The target is uroporphyrinogen-III decarboxylase from Oceanobacillus polygoni.

Target sequence: MDMKENPALFKQALDVITETTVNFVEANVNADVDGFFFATQCATTELLTEEECKEFGVSYDLKVIESYNQATFLNIAHMHGDRIMFDLIEKYPVNVLNWHDRWVSPSLAEARSKTDKCLLGGIRELVAP

Starting minibinder: SSSSSRRHKIVIIVAFFLRDDDGRVAVGRPPLVVEVDEDDISSLVDIAEELEEELRSLFRRLS

This is the structural model for those sequences.
């Protein structure tokens, strides 16, 4: 059993992972990296309810992202999987949103009406210069 | 001066959440530092998905 059996212990593990990640992020910010590509696997109703994603995913993701987003300029949030929780991840403090728009809602057109962030779909950025 | 696309140093963080048939859960946020061409930012998606698949393969083997 996972999060439901012992949520306090599970959150304690997430805290340790998050702090480790923040330390690594801060070291890379100090080394002048340009940005971060944050790929979340938990923001899909195939794996989690929205309530579970907020409780066990979003709050910990935000701790990581907020440790770097003011210091870097190329910050991407990637939503993996089917049935993504776009409205949840769209609020992440990043510059670019990325998902498989050809087979996962929303479409690029729909998303453009919902957010001012840069949108990276499946093939728009693949063309060579 | 710069005549081609700029290269960027990017950290990929995969916030993975894996569950097996026995109800075991693995979570983590492994980082990977990469340099990509400015015109090739979409390759980050491919790199992240390859890492995700490697993590799934490792998890299936169970330690």
């Amino acid at each position: 059993m996972d999060m439901k059996e012992n949520p306090a212990l599970f959150k304690q593990a997430l805290d340790v992972i998050t702090e480790t990640t923040v330390n690594f992020v801060e070291a890379n910010v100090n080394a002048d990296v340009d940005g971060f590509f944050f790929a979340t696997q938990c923001a899909t109703t195939e794996l989690l309810t929205e309530e579970e994603c907020k409780e066990f995913g979003v709050s910990y993701d935000l701790k990581v992202i907020e440790s770097y987003n003011q210091a870097t300029f190329l910050n991407i949030a990637h939503m993996h999987g089917d049935r993504i929780m776009f409205d949840l991840i769209e609020k992440y403090p990043v510059n670019v949103l990325n998902w498989h728009d050809r087979w996962v809602s929303p479409s690029l057109a729909e998303a453009r009406s919902k957010t001012d962030k840069c949108l990276l779909g499946g093939i728009r950025e693949l063309v060579a210069p | 001066s710069s005549s081609s696309s700029r290269r960027h140093k990017i950290v990929i963080i995969v916030a993975f959440f894996l569950r097996d048939d026995d109800g075991r859960v693995a979570v983590g946020r492994p980082p990977l530092v990469v340099e990509v061409d400015e015109d090739d930012i979409s390759s980050l998606v491919d790199i992240a998905e390859e890492l995700e698949e490697e993590l799934r393969s490792l998890f299936r083997r169970l330690s």

All structures and changes in binding described here are computed by a model, not measured.

Problem: What does p.Glu52Phe, in the binder's helix, do to the starting design?

Solution: Predicted affinity increases, and this mutant becomes the incumbent. Glutamate lies against target Gln41 and His80 and hydrogen-bonds to the histidine. Phenylalanine gives up that bond but keeps both neighbors and reaches target Ala39 and Thr40, while binder Glu49 gains hydrogen bonds to target His78 and His80. The ring probably fills this site better and avoids burying a charge.

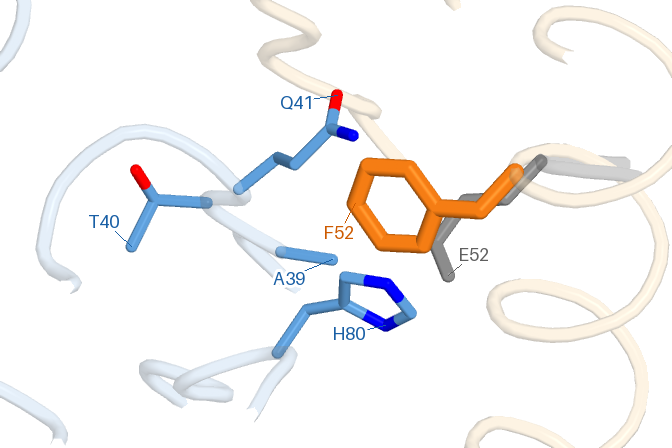
Close-up of p.Glu52Phe with target Ala39, Thr40, Gln41 and His80, showing the old side chain in gray, the new one in orange and target residues in blue. Dashes in these pictures mark polar contacts in a single prediction; the text goes by what most predictions agree on, which may be fewer bonds.

Problem: How does p.Arg6Phe, in a binder loop, compare with the incumbent?

Solution: The calculation has no preference, so Arg6 stays. Arginine only grazes target Asp34, and phenylalanine finds no consistent partner. A large hydrophobic group offers little without a surface to cover.

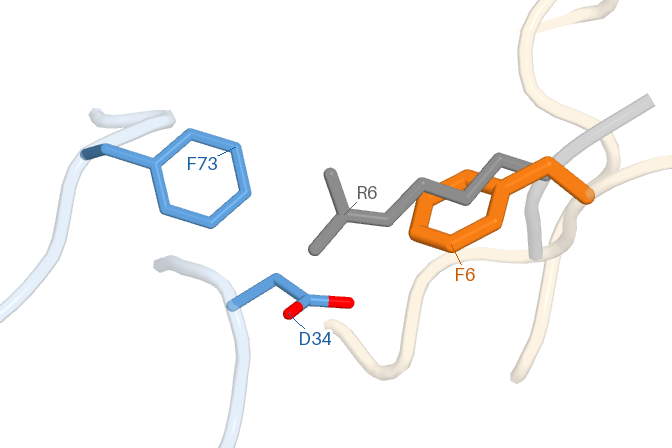
Close-up of p.Arg6Phe with target Asp34 and Phe73.

Problem: What follows from shortening a helix side chain with p.Leu44Val?

Solution: Predicted affinity holds level, and Leu44 is retained. Both side chains rest on target Phe37, so either aliphatic group seems adequate, although binder Ile10 and Ala15 shed some packing in the mutant.

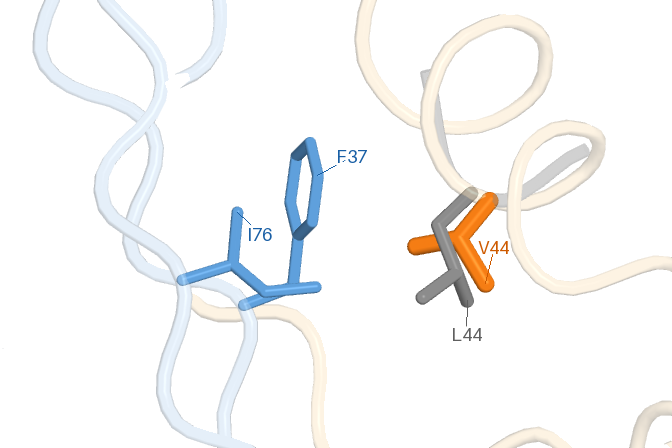
Close-up of p.Leu44Val with target Phe37 and Ile76.

Problem: How does the loop mutation p.Arg29Tyr fare?

Solution: It is favored by the calculation and carried forward. Arginine touches target Ile17 and forms a salt bridge with target Asp61. Tyrosine instead nestles among target Thr18, Thr21, Phe38, Tyr60, Asp61 and Val64, hydrogen-bonding to the side chain and backbone of Asp61. A ring with a polar tip appears to suit this partly greasy pocket, adding burial while still satisfying the aspartate.

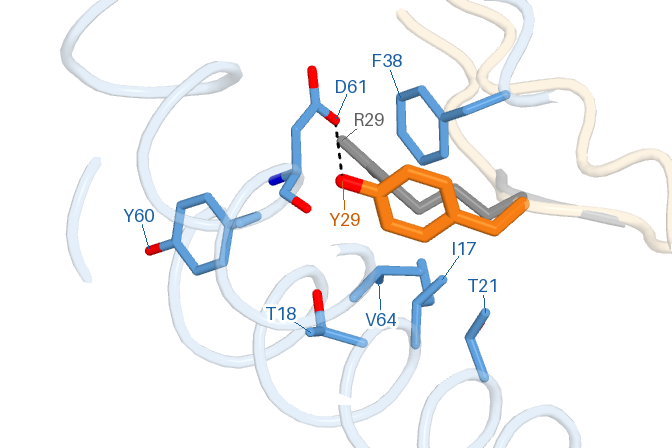
Close-up of p.Arg29Tyr with target Ile17, Thr18, Thr21, Phe38, Tyr60, Asp61 and Val64.

Problem: What happens when p.His8Leu/p.Val25Thr alters the binder's first and second strands?

Solution: The pair is expected to help, and both mutations join the incumbent. Leucine stays against target Asp34 but loses histidine's hydrogen bond to it and its contact with target Phe73. Threonine, like valine, touches target Phe10 and pairs with the backbone of target Met1. Elsewhere, binder Arg6 and Asp40 gain salt bridges to target Asp34 and Arg124, respectively, and binder Ser42 meets that arginine. These indirect changes may matter, but neither mutation can be credited alone.

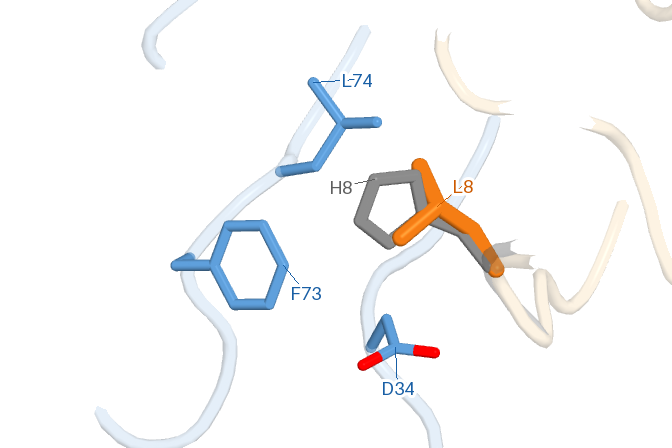
Close-up of p.His8Leu with target Asp34, Phe73 and Leu74.

Problem: Does p.Lys9Arg, in the first strand, change the prediction?

Solution: Predicted affinity is essentially unchanged, and the incumbent stands. Arginine preserves lysine's packing on target Val33 and backbone bonds to target Asp34, adding hydrogen bonds to the backbone of target Ala31 and Gly35. Extra bonds need not bring a net gain, perhaps because they replace bonds to water.

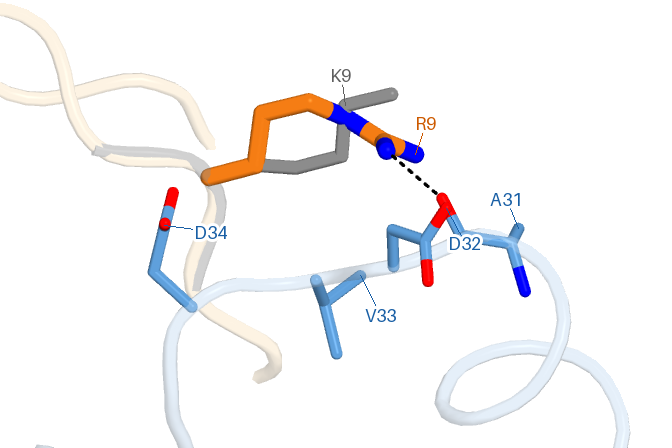
Close-up of p.Lys9Arg with target Ala31, Asp32, Val33 and Asp34.

Problem: What if a helix mutation accompanies it, in p.Lys9Arg/p.Ser42Gly?

Solution: This mutant is expected neither to help nor to hurt, and is set aside. Arginine again reaches the backbone of target Ala31, while glycine loses most of serine's contact with target Arg124. That contact therefore looks dispensable.

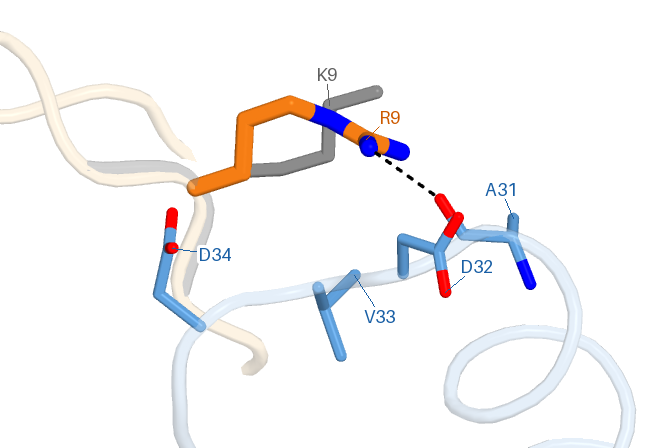
Close-up of p.Lys9Arg with target Ala31, Asp32, Val33 and Asp34.

Problem: What comes of trimming adjacent helix residues with p.Ile41Val/p.Ser42Ala?

Solution: The calculation rates it about equal to the incumbent, which remains. Isoleucine only skims target Leu74, Ile76 and Leu120, whereas valine settles against Leu74. Alanine largely withdraws from target Arg124. The changes may offset each other, or both may be unimportant.

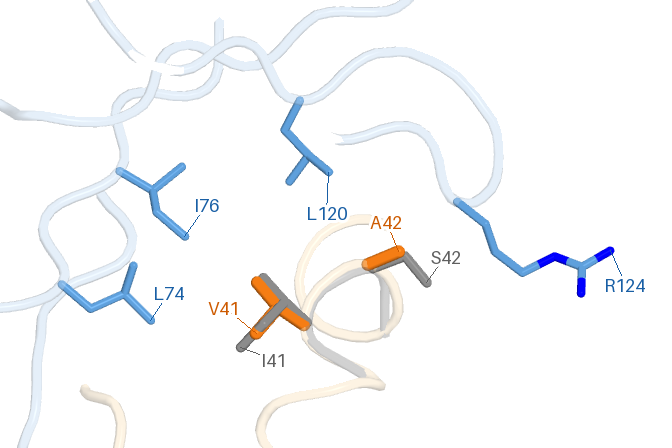
Close-up of p.Ile41Val/p.Ser42Ala with target Leu74, Ile76, Leu120 and Arg124.

Problem: How does the first strand respond to p.Lys9Arg/p.Phe17Ile/p.Arg19Ile?

Solution: Predicted affinity increases, and all three mutations are adopted. Binder Arg9 adds its bond to target Ala31. At binder position 17, isoleucine keeps the backbone bond to target Gln41 and the contact with target Cys42, but loses phenylalanine's reach to target Met3 and Leu48. At position 19, a hydrogen bond to the backbone of target Leu47 gives way to packing against that leucine. Binder Asp40 and Ser42 also let go of target Arg124.

Since p.Lys9Arg alone is neutral, the isoleucines are the likelier cause, though their effects are not separated. Their branched side chains suit a strand, and Ile19 offers a nonpolar partner to a nonpolar neighbor.

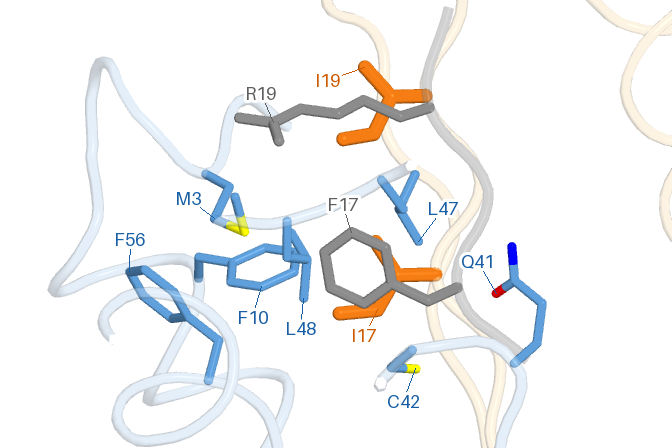
Close-up of p.Phe17Ile/p.Arg19Ile with target Met3, Phe10, Gln41, Cys42, Leu47 and Leu48.

Problem: Does moving the side-chain branch with p.Ile17Leu matter?

Solution: Predicted affinity barely moves, so Ile17 stays in the binder. Leucine trades contact with target Cys42 for target Leu48 and preserves the backbone bond to target Gln41. The two shapes appear interchangeable here.

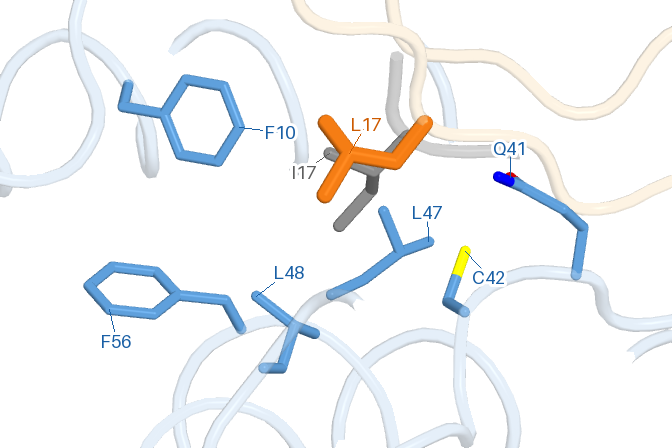
Close-up of p.Ile17Leu with target Phe10, Gln41, Cys42, Leu47, Leu48 and Phe56.

Problem: What is the effect of p.Arg9Pro/p.Val14Ala/p.Phe52Tyr, spanning the first strand and the helix?

Solution: The combination is disfavored by the calculation and dropped. Proline still lies against target Val33 but loses the bond to target Ala31 and some backbone bonding to target Asp34. Alanine, like valine, hardly meets target Ala39. Tyrosine adds hydrogen bonds to the backbone of target Ala39, Thr40 and Gln41 but no longer packs against Thr40. Proline lacks an amide hydrogen and is a plausible culprit in a paired strand, yet weaker strand propensity from alanine or a buried tyrosine hydroxyl could also contribute.

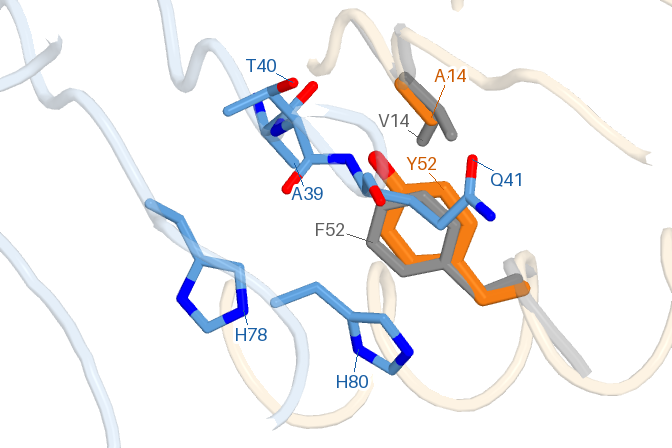
Close-up of p.Val14Ala/p.Phe52Tyr with target Ala39, Thr40, Gln41, His78 and His80.

Problem: What does adding a hydroxyl to a first-strand ring with p.Phe16Tyr do?

Solution: The calculation is indifferent, and Phe16 is kept. Either ring merely brushes target Gln41 and Cys42, and the hydroxyl finds no bonding partner on the target.

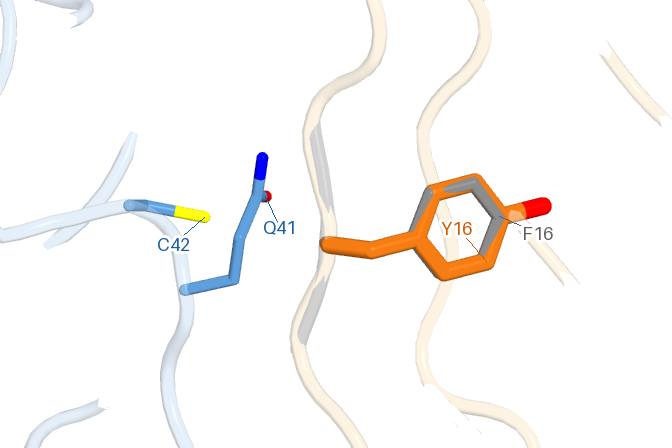
Close-up of p.Phe16Tyr with target Gln41 and Cys42.

Problem: How does p.Ile41Leu, in the helix, compare?

Solution: No real change in affinity is predicted, leaving the incumbent in place. Leucine turns isoleucine's glancing contact with target Leu74 into steady packing, as valine does, but this seems too small an addition to matter.

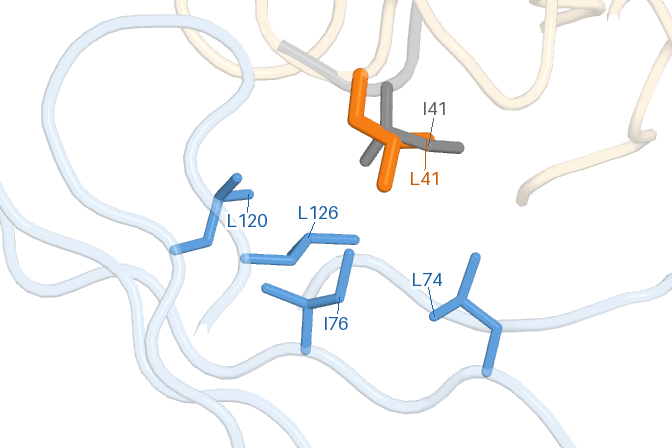
Close-up of p.Ile41Leu with target Leu74, Ile76, Leu120 and Leu126.

Problem: What happens when the two are combined as p.Phe16Tyr/p.Ile41Leu?

Solution: Predicted affinity again stays level, and neither is adopted. Tyrosine remains at the fringe of target Gln41 and Cys42, and leucine meets target Leu74, with no sign of cooperation.

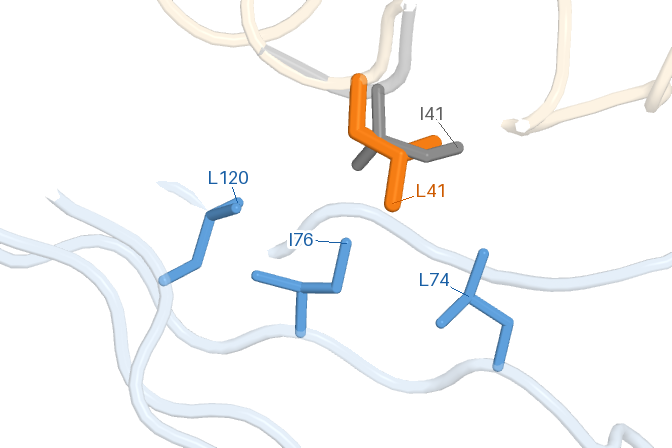
Close-up of p.Ile41Leu with target Leu74, Ile76 and Leu120.

Problem: What does p.Gly23Tyr do in the second strand?

Solution: Predicted affinity decreases sharply, and the mutant is discarded. Glycine lightly touches target Met1 and Asp2, while tyrosine makes no lasting target contact. Binder Thr25 and Val27 lose target Phe10, and binder Ala15 loses its backbone pairing with target Gln41, despite a few new contacts along the first strand. Glycine may permit a backbone shape or close approach that a bulky residue cannot.

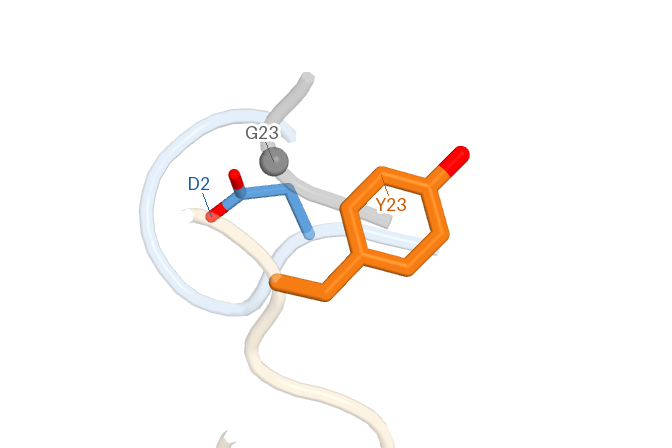
Close-up of p.Gly23Tyr with target Asp2.

Problem: How does p.Arg7Glu/p.Phe16Trp, both in the first strand, fare?

Solution: It is expected to hurt, so the incumbent is retained. Old and new residues alike scarcely touch the target, near Asp34 for binder position 7 and near Gln41 and Cys42 for position 16. Binder Ile41 even gains packing on target Leu74, so the contacts do not explain the decline. Repulsion between glutamate and target Asp34, or strain from the larger tryptophan, is possible.

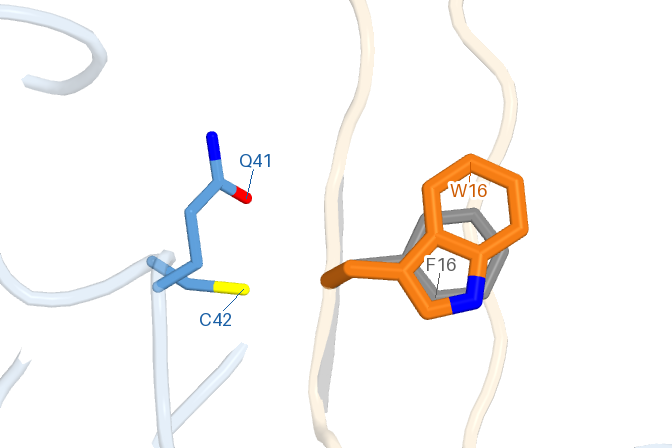
Close-up of p.Phe16Trp with target Gln41 and Cys42.

The best design overall carries p.His8Leu/p.Lys9Arg/p.Phe17Ile/p.Arg19Ile/p.Val25Thr/p.Arg29Tyr/p.Glu52Phe. The calculation strongly favors it over the start and models its interface with confidence.

Final sequence: SSSSSRRLRIVIIVAFILIDDDGRTAVGYPPLVVEVDEDDISSLVDIAEELFEELRSLFRRLS

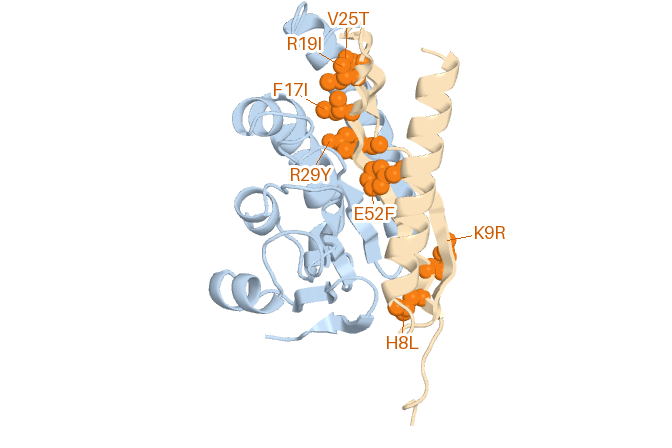
The whole final complex, with the target in pale blue, the binder in pale orange and side chains that differ from the start as orange spheres.

The predictions favor a binder whose first strand, from position 9 to 17, hydrogen-bonds along the target backbone from Asp34 to Gln41. Hydrophobic side chains surround this pairing: binder Ile10, Val11 and Ile13 meet target Phe36, while binder Ile12, Leu44, Val45 and Ala48 cover target Phe37. Binder Thr25 and Val27 rest on target Phe10, and binder Pro31 and Val33 on target Phe24.

The clearest predicted gains come from aromatic residues that fill a site: Tyr29 bonding to target Asp61, and Phe52 between target Ala39 and His80, with binder Glu49 engaging the nearby histidines. Aliphatic residues at binder positions 17 and 19 are favored as part of a combination, as is Leu8 with Thr25, whereas the changes tried at 6, 41, 42 and 44 make little difference. The calculation argues most strongly against bulk in place of binder Gly23. Proline at 9, glutamate at 7 and tryptophan at 16 also merit caution, though each appears only in a disfavored combination.